# Reading a minibinder's interface with a PsbP domain protein

An arginine sits on one of the target's strands, offering a positive charge and hydrogen-bond donors amid small polar and hydrophobic side chains. The target is a PsbP C-terminal domain-containing protein from Chlorella, and the binder is a helical, 72-residue minibinder. Nothing here is tested at the bench: structures and effects on binding are all model predictions.

Target sequence: MLPSQTRPDALPPFFQGFAFDYPGGGSWVVAFDRSGSTGNGAVVVVGDFRKLVTVSVFRTETVPEAVRQAGLTEESGYDICVEPQRTERGTMRFSLLRSELVGAYEYEFNIESCAGEVEEGLGGKLSCLNAFGGTIPTAPRRVIGRCVLVNGTAYSLTASSPEERWEEVGPLLRAVVATFRK

Starting binder: DDDDDDDEEEQIKIIIKSLKDLIRDVVDTGDERAIKKVFQNIKIILKEIRVKRGVAKTFLKILKKRLKRKRR

The predicted pose of the binder on its target:
């Protein structure tokens, strides 16, 4: 059973400055809501953590003046929303699937992350190692997002799931991302 | 700021509570690879959602200890 992509009767009354729809039942929870505070960072997190699925809203108050005055471009949206994730320490694989300005900036990518140490061997083969040099599993995830400006501040809703679970949850997460609005 | 830290820790407890069923289920499989994979995904999620490093460390220590004891 697919959960409703929208819950018309379920409003997000605790989010200040933006809105989005997410499943209102089952194992979905609001982990925290700091939308009323200031500063850069994660301001709302919801998710179905039993499936390792998250939907987060990140606030970036320090956007370039050109962005504040003229709005997002594909390049500035990428720089704000995607590049920090691609270059995060531990990234072993990154595959950009979509990056476009379609009213808002929208993006989608696959990323494989190592929570330990990444080492490159012969032939460019990467390994994810624990502190003792033993191989550990990686975390391959699929990410989809949408970024908007609200009063000169960038807000990016980022939904992610394990790559292997995307066929199950991807349609729902696309629907959630599509509802993100100022 | 200290109030913000306390709120974050309390709200992270909600995540921990939501994970208990997943942790129990994966430990019950006895599949070492699956257990490690879930643990690494949890570490990445805590980083994704910007959990402060000290809070994440405390949670991961408790989780790792429980995973070892449950697998005896």
């Amino acid at each position: 059973m697919l959960p409703s992509q929208t819950r018309p009767d379920a409003l997000p009354p605790f989010f200040q400055g933006f809105a989005f729809d997410y499943p209102g039942g089952g194992s979905w929870v609001v982990a925290f809501d700091r939308s009323g505070s200031t500063g850069n960072g994660a301001v709302v997190v919801v998710g179905d953590f039993r499936k390792l699925v998250t939907v987060s809203v990140f606030r970036t108050e320090t956007v370039p003046e050109a962005v504040r005055q003229a709005g997002l471009t594909e390049e500035s949206g990428y720089d704000i929303c995607v590049e920090p994730q691609r270059t995060e320490r531990g990234t072993m694989r990154f595959s950009l699937l979509r990056s476009e300005l379609v009213g808002a900036y929208e993006y989608e990518f696959n990323i494989e992350s190592c929570a330990g140490e990444v080492e490159e061997g012969l032939g460019g083969k990467l390994s994810c190692l624990n502190a003792f040099g033993g191989t550990i599993p990686t975390a391959p995830r699929r990410v989809i997002g949408r970024c908007v400006l609200v009063n000169g501040t960038a807000y990016s809703l980022t939904a992610s799931s394990p790559e292997e679970r995307w066929e199950e949850v991807g349609p729902l997460l696309r629907a959630v991302v599509a509802t993100f609005r100022k | 700021d200290d109030d913000d830290d306390d709120d974050e820790e309390e709200q992270i407890k909600i995540i921990i509570k939501s994970l208990k069923d997943l942790i129990r289920d994966v430990v019950d499989t006895g599949d070492e690879r699956a257990i490690k994979k879930v643990f690494q995904n949890i570490k990445i999620i805590l980083k994704e959602i910007r959990v402060k490093r000290g809070v994440a460390k405390t949670f991961l220590k408790i989780l790792k200890k429980r995973l070892k004891r449950k697998r005896r």

That arginine is the target's R141. The binder's second helix lies across it and the neighbouring L52 and T54, while its first helix covers the target's V29, A31, F32 and F49. Each round edits the working design, meaning the best so far, and is compared with it.

## Round 1: L22I and I49P

What happens with isoleucine at position 22 in the first helix and proline at 49 in the second?

Result: The variant is a much poorer predicted binder, and the working design stands.

The binder's L22 rests against the target's R50 and L52, but isoleucine reaches only L52. Proline gives up I49's contact with the target's V45. Farther off, the binder's Q11 leaves F32, and its K47 loses packing against E88 and a hydrogen bond to R89's backbone. Proline cannot donate a backbone hydrogen bond, so a distorted helix end is plausible, though either edit could contribute.

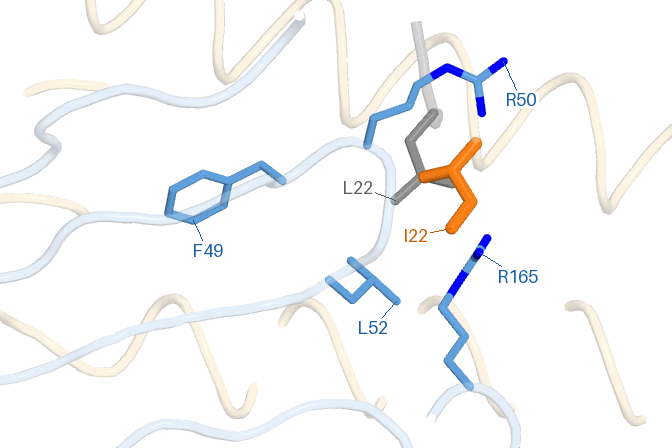
L22I near the target's F49, R50 and L52, with the old side chain gray, the new one orange and target residues blue. Dashes in these pictures mark polar contacts in a single prediction; the text goes by what most predictions agree on, which may be fewer bonds.

## Round 2: K37N and I44T

How does the second helix take to a smaller polar residue at both 37 and 44?

Result: Predicted affinity is far lower, so neither edit is kept.

The binder's K37 only brushes the target around P137, as does asparagine. I44 nestles against the target's S113, A115 and A139, whereas threonine leaves them for R141. Losing hydrophobic cover over those small side chains is a likely cost, although the edits are not separated.

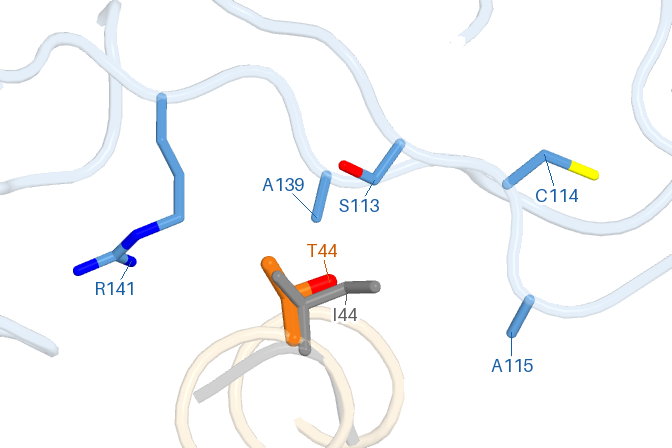
I44T beside the target's S113, A115, A139 and R141.

## Round 3: E8D and I45E

What follows from shortening an acid in the first helix and adding one to the second?

Result: The modelled interaction gets much weaker, and the starting design remains in place.

The model cannot place this variant reliably, so only the old contacts can guide us. The binder's E8 merely grazes the target's R34, but I45 lies against L52, T54 and R141. Even with an arginine nearby, burying a carboxylate there probably costs too much in lost water contacts.

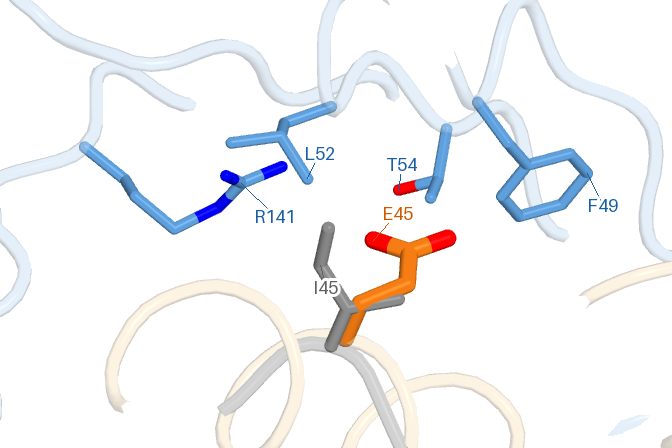
I45E, overlaid on the earlier design's pose, with the target's F49, L52, T54 and R141.

## Round 4: N41Q

Does one extra methylene matter at position 41 of the second helix?

Result: This is a better predicted binder, and it becomes the working design.

Asparagine touches the target's L52 and A139 and hydrogen-bonds to R141. Glutamine keeps all that, reaches P162 and adds a hydrogen bond to the backbone of P140. The binder's I45 also picks up the target's F49. As a lone edit, N41Q earns the credit, apparently by carrying the same amide far enough to meet new partners.

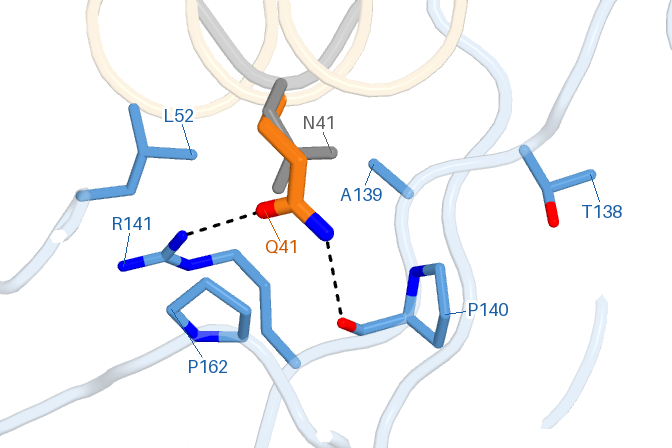
N41Q among the target's L52, A139, P140, R141 and P162.

## Round 5: I15K, Q40H, I45M and E48N

What does a lysine in the first helix do alongside histidine, methionine and asparagine in the second?

Result: Predicted affinity is much lower, and all four edits are dropped.

No dependable pose emerges. In the working design, I15 covers the target's A31 and F49, Q40 meets P137, and I45 sits over L52 and T54. E48 hydrogen-bonds to the target's T54 and S160 and forms a salt bridge with R141. Putting charge on a hydrophobic patch and removing R141's acidic partner are both plausible causes.

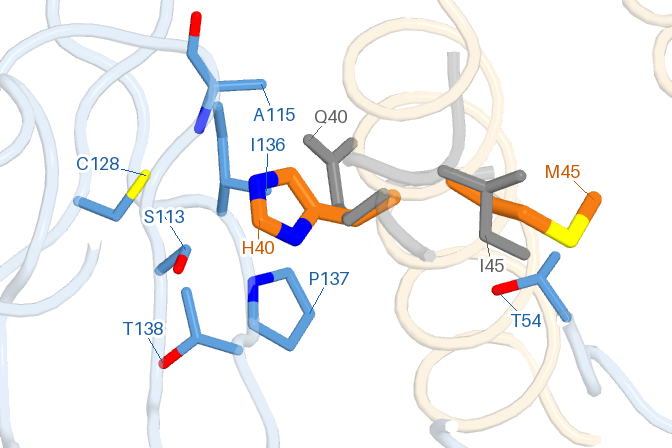
Q40H and I45M, with target residues including T54, A115, I136 and P137.

## Round 6: S18H and L19F

How do neighbouring aromatic rings fare in the first helix?

Result: The modelled interaction gets stronger, and both edits join the working design.

The binder's S18 only skims the surface at this stage, while histidine settles against the target's V29 and R50. Phenylalanine keeps L19's contact with the target's F49, now between aromatic side chains, though the binder's I45 loses touch with F49. Fuller coverage of this patch may explain the gain, which belongs to the pair.

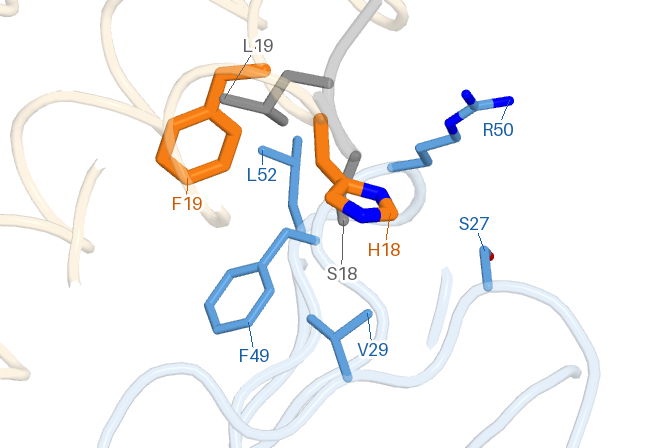
S18H and L19F facing the target's S27, V29, F49 and R50.

## Round 7: D4L

What if leucine replaces an aspartate near the start of the first helix?

Result: The variant is a poorer predicted binder and is set aside.

D4 forms a salt bridge with the target's R34 in the starting design, but has no lasting target contact in the working design. Neither does leucine, so the contacts do not explain the decline.

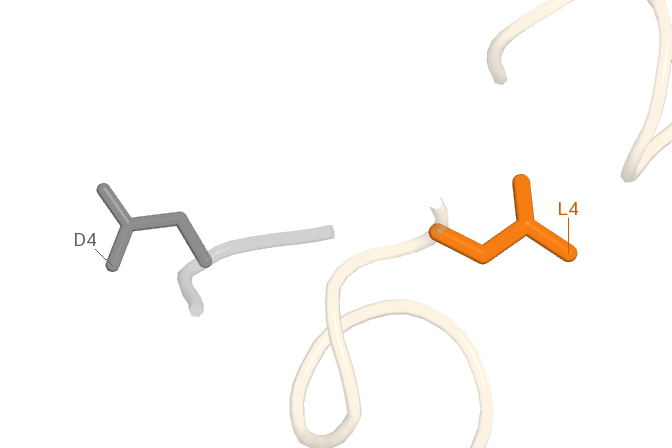
D4L, with the old binder overlaid on the new pose and no target residue near enough to draw.

## Round 8: I12L, I15V, K47R and F59I

What comes of three conservative swaps in the first two helices, plus isoleucine for phenylalanine in the third?

Result: Predicted affinity is higher, and all four edits are carried forward.

The binder's L12 still meets the target's F32, and V15 still meets A31 and F49. R47 keeps lysine's packing against the target's E88 and its hydrogen bond to R89's backbone, but loses the salt bridge with E88. Position 59 makes no sustained target contact either way. The contacts offer no clear reason for the gain, and no single edit can claim it.

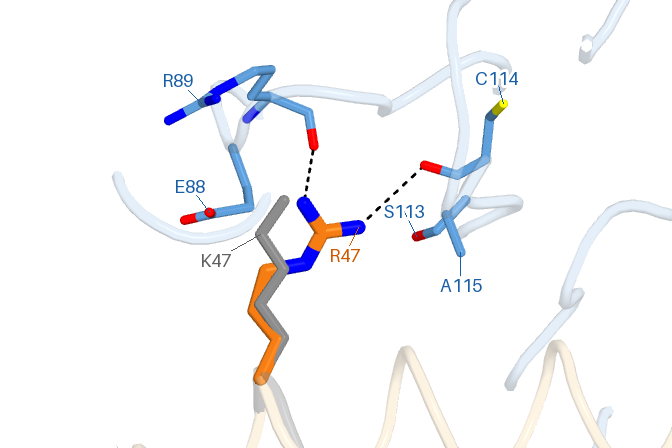
K47R beside the target's E88, R89 and A115.

## Round 9: K37Y, Q40H, I42L and I45M

How does the design respond to four replacements along the second helix?

Result: The modelled interaction gets weaker, leaving the working design unchanged.

Tyrosine trades K37's contact with the target's P137 for P140 and E164, hydrogen-bonding to the latter. H40 keeps glutamine's contacts with I136 and P137, L42 moves onto L52, and M45 adds F49 to isoleucine's partners. The binder's I49 gains the target's T54, while R47 slips off E88. These changes do not explain the loss, and they show that added contacts need not raise predicted affinity.

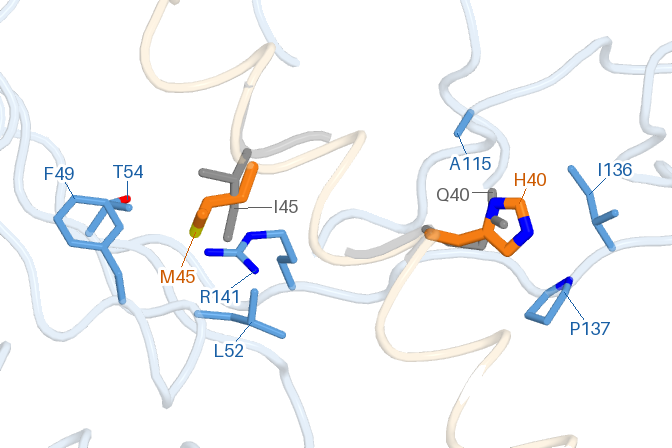
I45M and Q40H near the target's F49, L52, T54, I136, P137 and R141.

## Round 10: Q40A, K43E, I44V and E48D

What happens when three side chains on the second helix shrink and another reverses its charge?

Result: Predicted affinity is about the same, and the edits are not adopted.

Alanine loosens Q40's hold on the target's I136 and P137. E43 touches A115 as lysine does, and V44 retains S113, A115 and A139. Aspartate loses E48's hydrogen bonds and salt bridge, only grazing the target's F58 and R141, and the binder's R47 leaves E88. Those bonds therefore seem dispensable in this combination. Perhaps a nearby negative charge suffices, or other edits compensate.

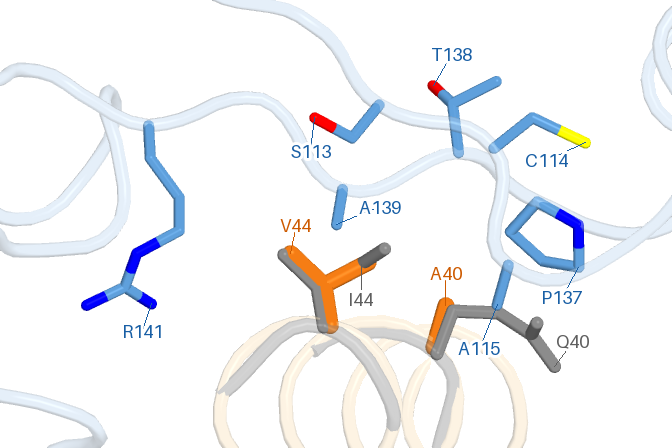
I44V and Q40A with the target's S113, A115, P137 and A139.

## Round 11: F19L, I42V, R47K and E48K

What is the effect of restoring leucine at 19 and lysine at 47, trimming 42 and reversing the charge at 48?

Result: This is a far poorer predicted binder, so it is discarded.

The model finds no trustworthy placement. Before editing, F19 meets the target's F49, I42 brushes L52, R47 engages E88 and R89, and E48 pairs with R141. Since L19 and K47 both occur in earlier working designs, repulsion between K48 and the target's R141 is the leading suspect, though it is not isolated.

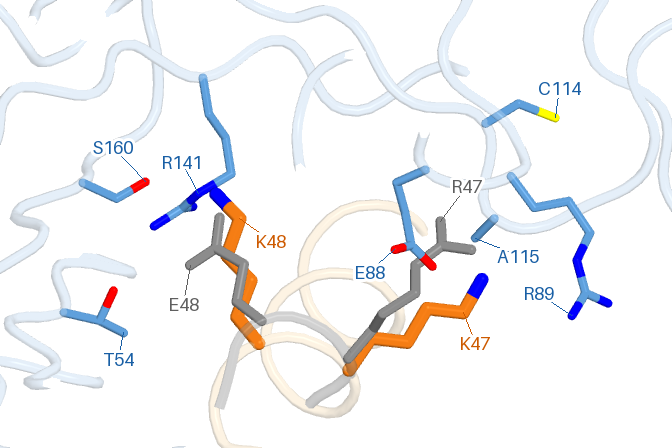
E48K and R47K, overlaid on the earlier design's pose, near the target's E88, R89, T54, R141 and S160.

## Round 12: I44V

What does valine at position 44 do on its own?

Result: The modelled interaction holds roughly steady, and I44 stays.

Valine keeps the target's S113 and A139 but lets go of A115. It resembles round 2's threonine in shape, with a methyl in place of the hydroxyl. This suggests that hydrophobic character matters more than length here, though threonine came with another edit.

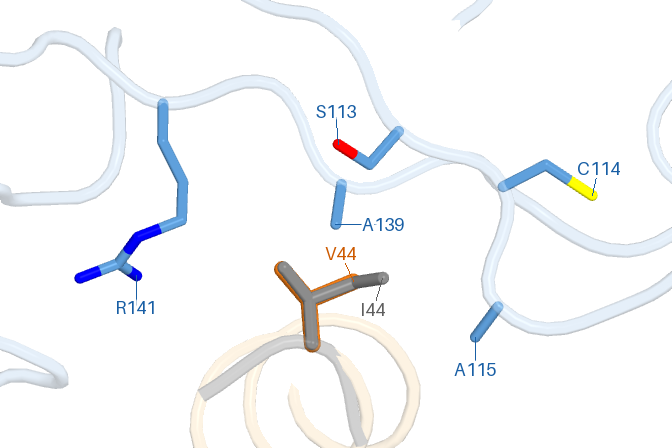
I44V next to the target's S113, A115 and A139.

## Round 13: L22Q and E48Y

What if position 22 turns polar while 48 turns aromatic?

Result: Predicted affinity is lower, and neither edit survives.

Glutamine only skims the target's R50 and L52, which leucine covers. Tyrosine abandons T54, S160 and R141 for the target's F58, and the binder's own R50 loses F58. The binder's H18 gains the target's F49, and F19 gains L52. These additions apparently cannot offset the lost hydrophobic contact, the lost acid, or both.

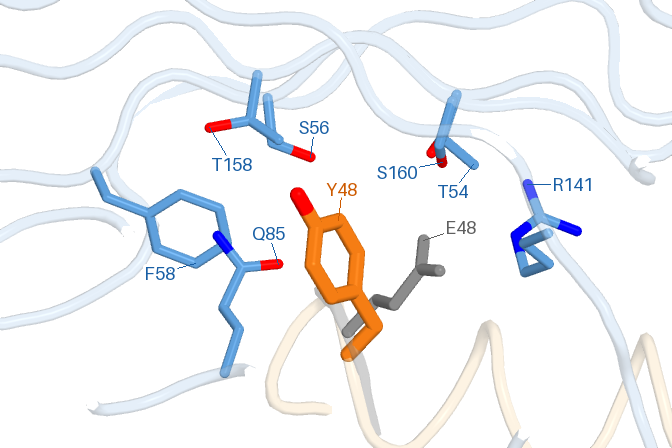
E48Y among the target's T54, S56, F58, R141 and S160.

## Round 14: K65R

Does exchanging one positive side chain for another in the third helix register?

Result: The variant is about as good a predicted binder, and K65 is retained.

Neither side chain stays in contact with the target and the charge is preserved, which fits the level outcome.

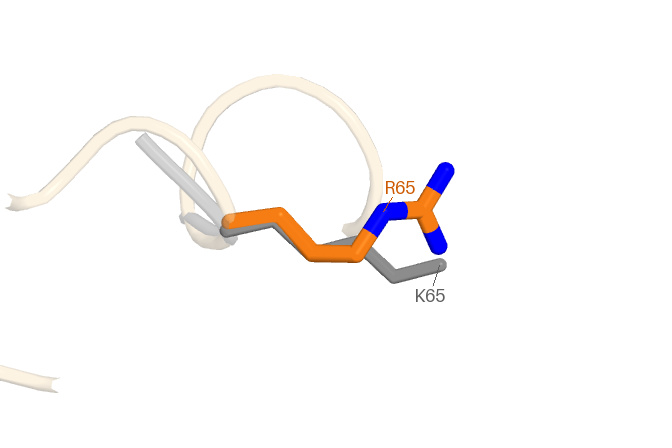
K65R, with no target residue close enough to show.

## Round 15: I23L and I44V

How does valine at 44 fare together with leucine at 23 in the first helix?

Result: Predicted affinity changes little, so the working design stands.

Position 23 has no persistent target contact with either residue. V44 again holds the target's S113 and A139 without A115, while the binder's R47 and E48 lose their packing against E88 and R141, respectively. These small losses appear to be tolerated.

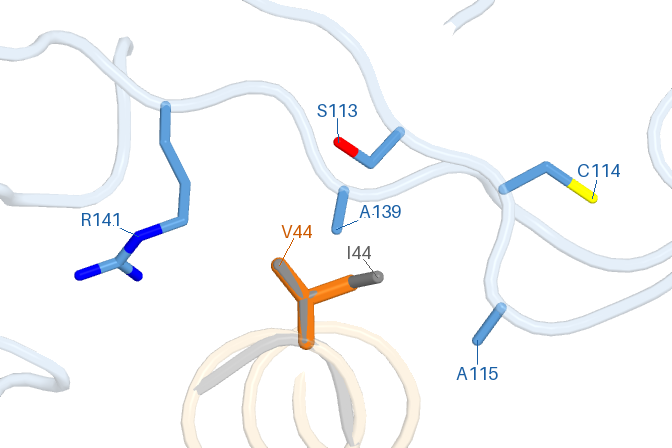
I44V with the target's S113, A115, A139 and R141.

## What this target wants

The best design comes from round 8 and carries I12L, I15V, S18H, L19F, N41Q, K47R and F59I. It is a far better predicted binder than the start, with a confidently modelled interface.

Final binder: DDDDDDDEEEQLKIVIKHFKDLIRDVVDTGDERAIKKVFQQIKIILREIRVKRGVAKTILKILKKRLKRKRR

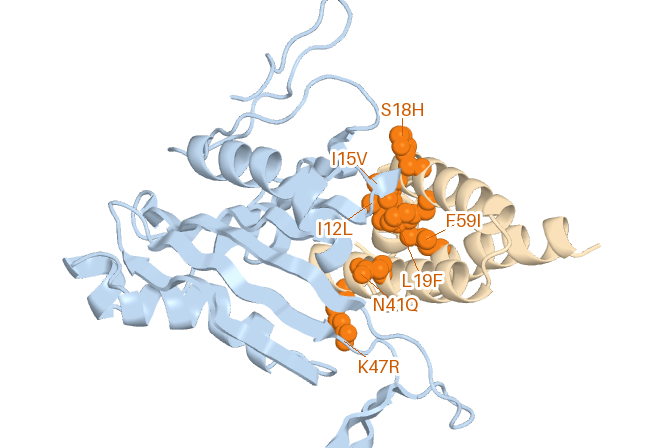
The final complex, with the target pale blue, the binder pale orange and side chains that differ from the start as orange spheres.

On the first helix, the predictions favor hydrophobic residues at 12, 15, 19 and 22, covering the target's A31, F32, F49 and L52. Histidine at 18, introduced with F19, reaches the target's V29 and R50. At the edges, the binder's E8 and D25 form salt bridges with the target's R34 and R50, respectively.

On the second helix, the clearest preference is glutamine at 41, which hydrogen-bonds to the target's R141 and the backbone of P140. The predictions also favor isoleucine or valine at 44, isoleucine at 45 and 49, and an acid at 48 near R141. Arginine or lysine at 47 can reach the target's E88 and R89.

Replacing D4 with leucine lowers predicted affinity for unclear reasons. The other cautions come from combined edits and are less certain: the predictions argue against charge at 15 or 45, polar residues at 22 or 44, proline at 49, and removing or reversing the negative charge at 48.